Mutations in a minibinder against a Tannerella transcriptional accessory protein

The target was a transcriptional accessory protein from Tannerella.

Target sequence: MDTHTTSNEIQIELTDEVAQGTYVNLAVIAHSEDEFVFDFIRLVPGVPKAKVKCRLIMTPDNARRLLHTLDENLRQYDETRQGGGADDANSFGGMLPPIGKPGEA

Starting binder sequence: LKIYALPKYYDPEKEILFKIALKFILDLAKYFYGVDYGEDYELEEYSDSELEKFDPKNAFYVNAIDFDHPDGGYEPLYSFVVKVDPDDLNQ

This is the structural model for those sequences.
């Protein structure tokens, strides 16, 4: 085992197949004791057919981290649209989890 | 397989969306517990007494969210608690 590996270098591959993205308009979120499962689905209006586009599996802790990150991103989005108003304390249950809270809210 | 539809979100008149949710519940039971129930399930309306019997080792939650719903998807379109009979769990 060589000791000169550059441990901080991350290789990211985005295939053309994934880069096209996937439109979804319905989600089924389920959890058991140890796992969260997210099925993201495209439901076609007028057609009784639901096509699962992807299934994501994560731990409860990672699901909580995803929730926190999404909430932060939406707050930034809202600030850009609304000139940075801080009036929506009651809009979402998007309060930070006990462990993953940012330094300044 | 016992499927409890939460009364707040259960609407039998929206049959097509309900059938879609049932297919996911049956698949998720197979994923979580390795048991293929096929069409062998009981559908019941949620009651408080059944929640008090809930054992998290033998149950899972399923929520379906329609992002295009006029209410913006803040409430699940369907919510279920699914209970698996422990006698069905065999390896």
């Amino acid at each position: 085992m060589d000791t000169h590996t550059t441990s901080n270098e991350i290789q990211i591959e985005l295939t053309d197949e994934v880069a096209q993205g996937t439109y979804v308009n319905l989600a089924v979120i389920a959890h058991s004791e140890d796992e969260f499962v997210f099925d993201f689905i495209r439901l076609v209006p007028g057609v009784p057919k639901a096509k699962v586009k992807c299934r994501l599996i994560m731990t409860p802790d990672n699901a909580r981290r995803l929730l926190h990150t999404l909430d932060e991103n939406l707050r930034q989005y809202d600030e850009t649209r609304q000139g940075g108003g801080a009036d929506d304390a009651n809009s979402f249950g998007g309060m930070l989890p006990p462990i993953g809270k940012p330094g300044e809210a | 397989l016992k499927i409890y539809a939460l009364p707040k979100y259960y609407d039998p008149e929206k049959e097509i969306l309900f059938k879609i949710a049932l297919k996911f519940i049956l698949d998720l039971a197979k994923y979580f517990y390795g048991v293929d129930y096929g069409e062998d399930y009981e559908l019941e309306e949620y009651s408080d007494s059944e929640l008090e019997k809930f054992d998290p080792k033998n149950a899972f939650y399923v929520n379906a969210i329609d992002f295009d719903h006029p209410d913006g998807g803040y409430e699940p379109l369907y919510s279920f608690v699914v209970k698996v009979d422990p006698d069905d769990l065999n390896q």

Every structure and effect reported here was predicted by computation, and none was measured.

The first candidate was D68S+Y74W, at two binder loop positions: D68 had hydrogen-bonded to target N25, and Y74 had rested against target F92. The pair was a probable wash, leaving the starting design as the incumbent. Serine only grazed target N25 and tryptophan found no steady partner, suggesting that neither original contact was essential.

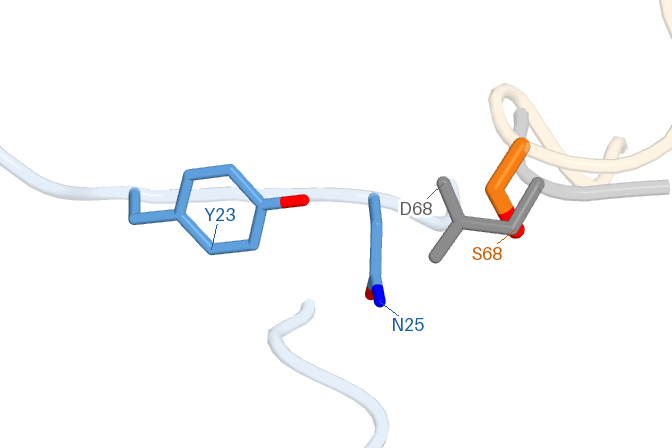
D68S near target Y23 and N25, with the old side chain in gray, the new one in orange and target residues in blue. Each close-up shows one of several predicted models, with close polar atoms joined by dashes; the text counts only contacts that most of the models share.

Y74V put a small branched side chain in place of the binder ring that lay against target F92. Predicted binding held steady versus the incumbent. Valine made no lasting contact, so the packing against target F92 probably contributed little.

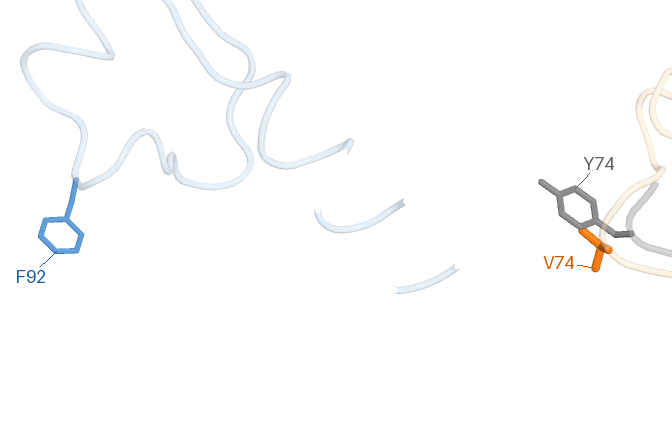
Y74V near target F92.

N63M+A64Y altered binder strand 3, where N63 had shared a backbone hydrogen bond with target I29 and A64 had brushed target A27 and V28. The prediction was no change from the incumbent. Methionine kept the bond, which needs no side-chain atoms. Tyrosine packed against target L26 and V28, and binder D66 reached target L26, but the added contacts brought no evident benefit.

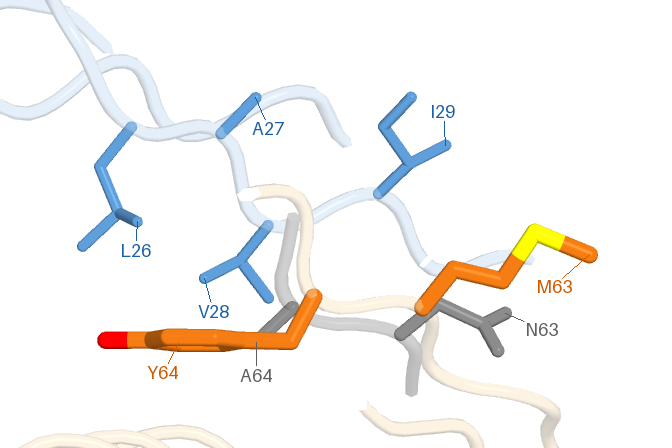
N63M+A64Y beside target L26, A27, V28 and I29.

Y31S+A64Y combined the same strand mutation with one in binder helix 1, where Y31 had hydrogen-bonded to target E35 and packed against target E35, V37 and I57. With this candidate, binding was expected to stay level with the incumbent. Serine lost those contacts, while binder Y64 again met target L26 and V28, binder F32 reached target E35, and binder I65 reached target I29. Either Y31 was dispensable or the gains offset its loss.

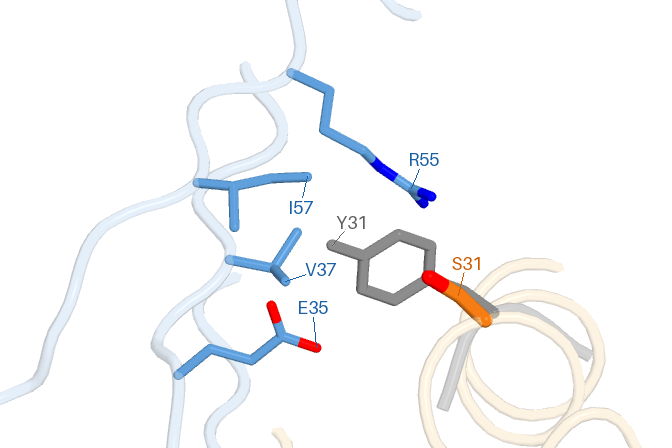
Y31S near target E35, V37, R55 and I57.

Y61R+F67S replaced two binder aromatics. Y61, in strand 3, had packed against target H31 and bonded to its backbone; F67, in a loop, had covered target V24 through A27 and bonded to the backbone of target N25. The result was a probable impairment. The binder could no longer be placed confidently on the target. Lost aromatic packing was a plausible cause, but the two mutations were not separated.

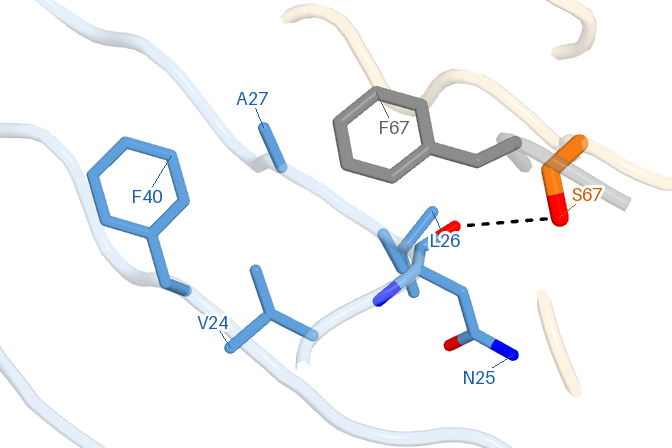
F67S near target V24, N25, L26, A27 and F40.

F32S+F67Y removed the helix 1 ring that had contacted target A30, H31, S32 and V37, and added a hydroxyl to the loop ring over target V24 through A27. Modelled binding deteriorated versus the incumbent. No reliable arrangement of the complex emerged. Lost nonpolar surface, a poorly accommodated hydroxyl or both could have been responsible.

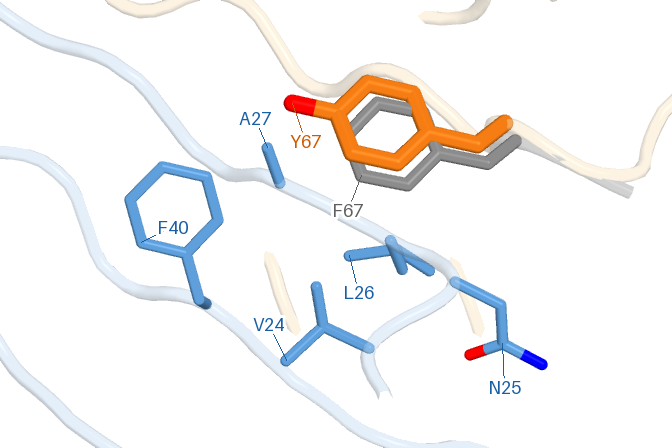
F67Y near target V24, N25, L26, A27 and F40.

F60H+Y74L changed a strand 3 residue that had only skimmed target H31 and S32, along with the loop tyrosine on target F92. The candidate was a predicted regression from the incumbent, and its binding geometry was uncertain. Binder position 74 had tolerated other replacements, which cast suspicion on F60H without isolating it.

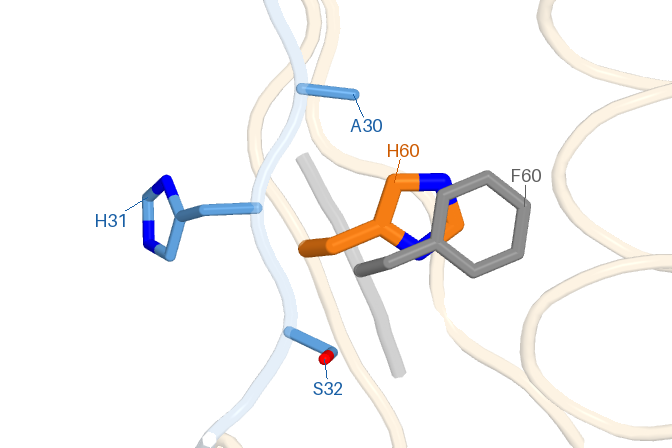
F60H near target A30, H31 and S32.

I20F+Y74K enlarged a helix 1 residue that had touched target A50 and replaced the tyrosine on target F92 with lysine. Binding was expected to remain at the incumbent's level. Phenylalanine reached target L26 and I41 as well as A50, while lysine held no steady contact. Wider hydrophobic coverage apparently offered no net advantage in this pairing.

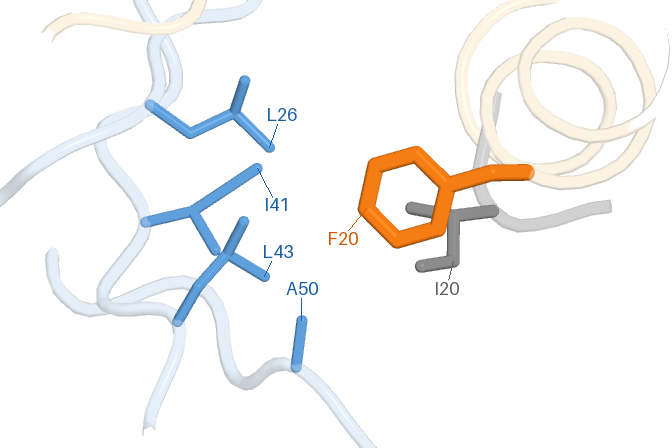
I20F near target L26, I41, L43 and A50.

V62Y+D68A enlarged a strand 3 valine that had lightly touched target V28, I29 and A30, and removed the aspartate bonded to target N25. This was a probable impairment, with no dependable placement of the binder. Since an earlier candidate had tolerated losing D68, crowding by tyrosine was a possible explanation, though alanine could not be excluded.

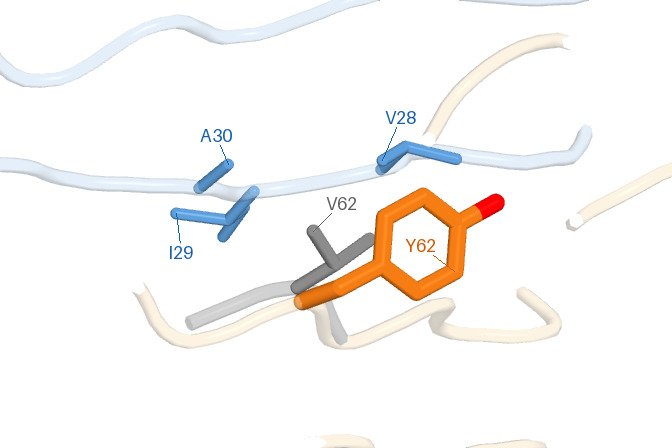
V62Y near target V28, I29 and A30.

L17E introduced a charge into binder helix 1, where leucine had made marginal contact with target L43. Computed binding held steady versus the incumbent. Glutamate engaged target L43 just as faintly, and perhaps stayed exposed enough to avoid the cost of burying its charge.

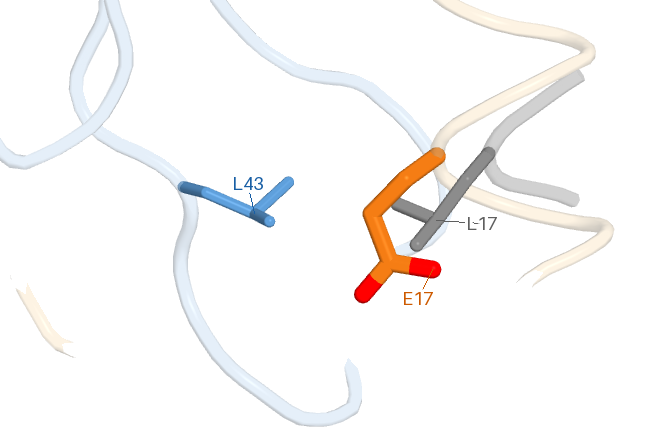
L17E near target L43.

F60S, made alone, removed the strand 3 ring at the fringe of target H31 and S32. The prediction was a regression from the incumbent, and the complex could not be modelled with confidence. The ring's sparse target contacts did not explain this; it may have supported the binder's own fold or held the strand in position.

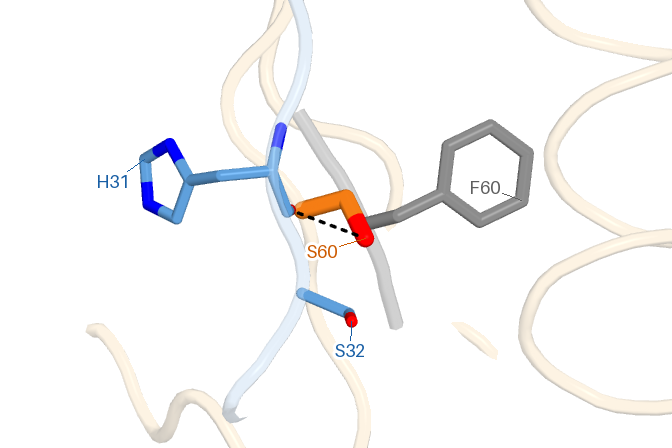
F60S near target H31 and S32.

I65V shortened the strand 3 residue whose backbone paired with target A27. With valine in place, binding was expected to match the incumbent's. The hydrogen bond persisted, probably because both side chains are branched near the backbone and suit a strand. The starting design was still the incumbent.

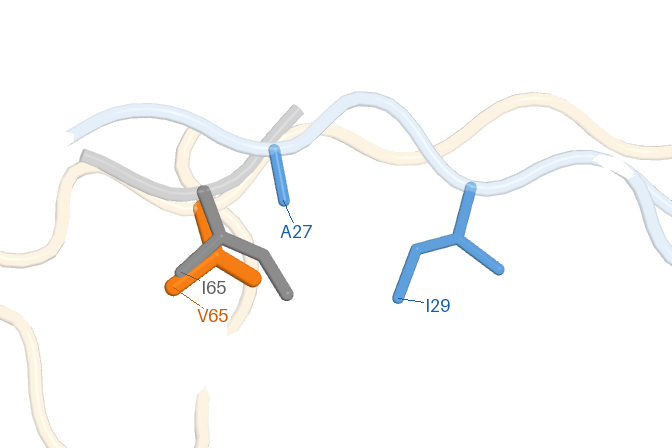
I65V near target A27 and I29.

L17I+F24L changed two helix 1 residues: L17 had grazed target L43, and F24 had packed against target V28, D39, I41 and V52. The pair was a probable improvement, by a large margin, and became the incumbent. Binder I17 packed against target L26 and L43, whereas L24 retained only target V28. Binder I65 and D68 also gained packing against target I29 and N25, respectively. The reshaped helix face may have let helix and strand settle together more comfortably, although this candidate could not divide the credit between its mutations.

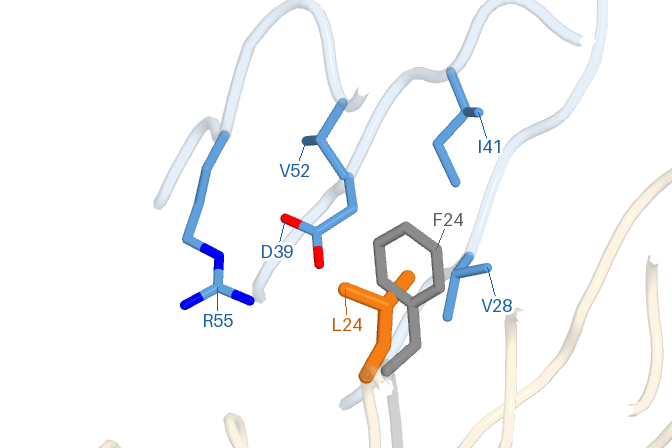
F24L near target V28, D39, I41, V52 and R55.

F32T, made on that new incumbent, replaced the helix 1 ring lying against target A30, H31, S32 and V37. Predicted binding deteriorated sharply. Threonine scarcely reached target S32, binder L28 lost target A30, and binder Y31 lost both its hydrogen bond and its packing with target E35. The ring appeared to seat this end of the helix, supporting its neighbors' contacts as well as its own.

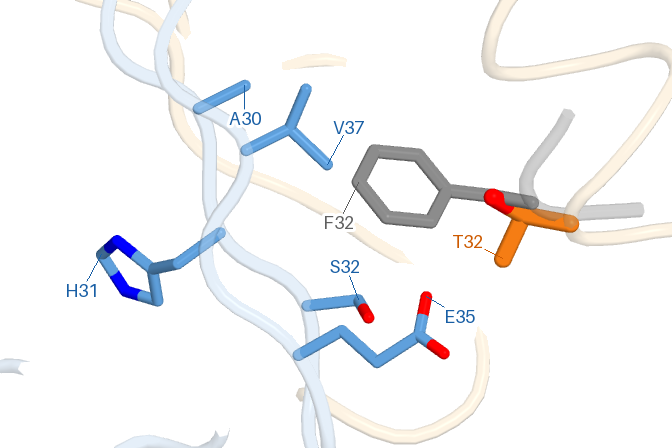
F32T near target A30, H31, S32, E35 and V37.

A59T changed a strand 3 alanine that had no steady contact with the target. It was a predicted improvement on the incumbent and was carried forward with L17I+F24L. Threonine only brushed target S32, too little to explain the gain. Its preference for strand conformations may have steadied this part of the binder.

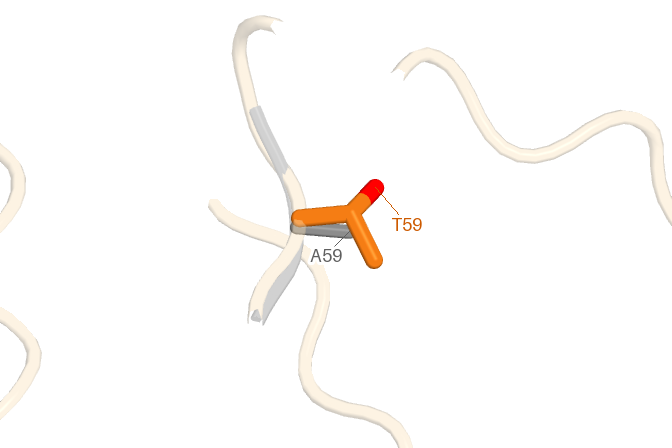
A59T, with no target residue close enough to be drawn.

I16L+L24F altered helix 1, where I16 had packed against target L43 and P48, and L24 against target V28. Binding was expected to fall far below that of the incumbent. Binder L16 kept no steady contact, while F24 again spanned target V28, D39, I41 and V52. The lost packing at position 16, the restored bulk at position 24 or both might have accounted for the drop.

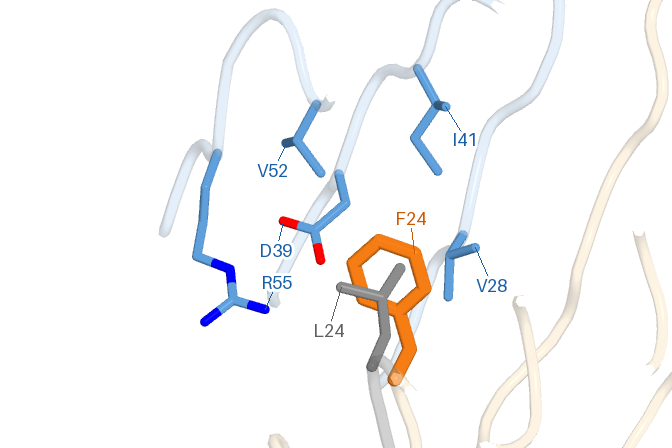
L24F near target V28, D39, I41, V52 and R55.

I20F+S79P changed the helix 1 isoleucine, by then touching target L26 and A50, and a strand 4 serine with no steady target contact. The outcome was a probable impairment, and a large one. Phenylalanine contacted target I41 and A50 but not L26, binder I16 lost target L43, and proline stayed off the interface. Proline lacks a backbone hydrogen-bond donor and may have disrupted its strand. I20F had been tolerated earlier, but in a different background, so it could also have contributed.

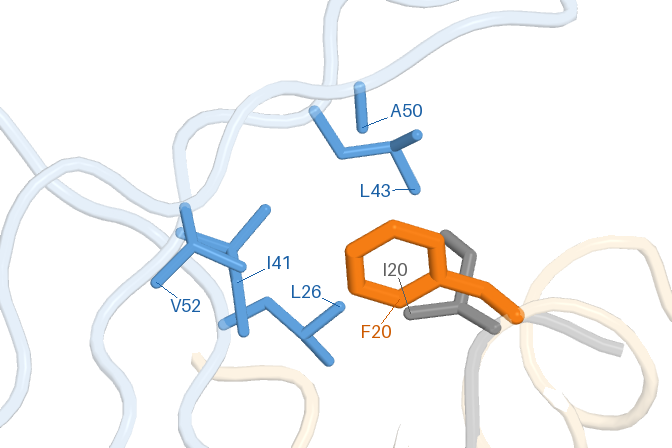
I20F near target L26, I41, L43, A50 and V52.

I20M+F67K replaced the same isoleucine on target L26 and A50, together with the loop ring that covered target V24 through A27 and F40 and whose backbone bonded to target N25. Modelled binding weakened versus the incumbent. Methionine kept the old contacts and added target I41. Lysine retained only packing against target N25, and the hydrogen bonds from binder positions 67 and 68 disappeared. The losses centered on the loop, suggesting that a charged chain suited this largely nonpolar patch poorly, though F67K was not tested alone.

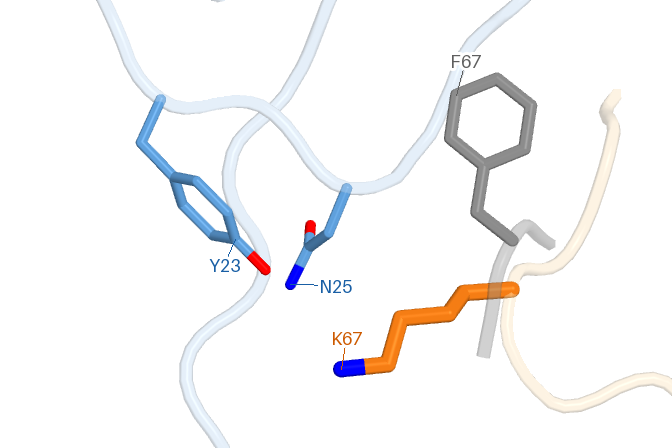
F67K near target Y23 and N25, with the old binder laid onto the new pose.

L24F, by itself, restored the helix 1 ring where leucine had touched only target V28. It was a predicted regression from the incumbent. Phenylalanine contacted target V28, I41 and V52, so the residue with more partners fared worse, perhaps because its bulk hindered the seating of the helix. This isolated a benefit of leucine at binder position 24 and suggested that I16L had added to the larger drop with I16L+L24F.

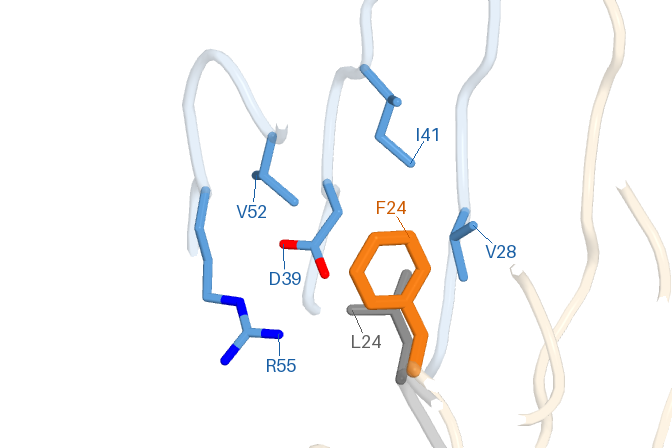
L24F beside target V28, D39, I41, V52 and R55.

The best design overall carried L17I+F24L+A59T. It was predicted to bind far better than the starting design, and its interface was modelled with confidence.

Final binder sequence: LKIYALPKYYDPEKEIIFKIALKLILDLAKYFYGVDYGEDYELEEYSDSELEKFDPKNTFYVNAIDFDHPDGGYEPLYSFVVKVDPDDLNQ

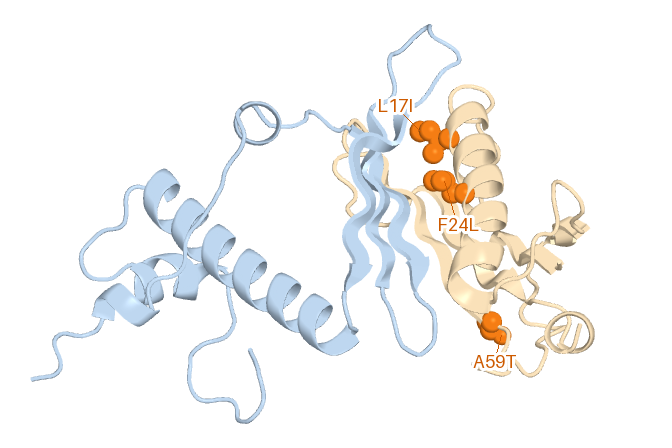
The final complex, with the target in pale blue, the binder in pale orange and side chains that differ from the start as orange spheres.

The predictions favored a binder that laid a largely hydrophobic helix across the target's strands. Along that helix, the best design placed aliphatic I16, I17 and I20 over target L26, L43, P48 and A50, L24 on target V28, and L28 on target A30 and V37. Single mutations supported leucine over phenylalanine at binder position 24 and phenylalanine over threonine at position 32. Binder D27 formed a salt bridge with target R55 but was never varied, and binder Y31 bonded to target E35 but was replaceable alongside A64Y.

The favored interface also paired binder Y61, N63, I65 and F67, backbone to backbone, with target H31, I29, A27 and N25. Binder positions 63 and 65 accepted methionine and valine, whereas the predictions preferred threonine at 59 and phenylalanine at 60 despite their limited target contact. Paired mutations argued less directly for keeping Y61 and F67, and for avoiding leucine at 16, a bulky ring at 62 and proline in strand 4. The clearest changes to avoid were small polar replacements for binder F32 or F60 and a return to phenylalanine at position 24. No candidate that enlarged a hydrophobic side chain to reach more target residues improved predicted binding.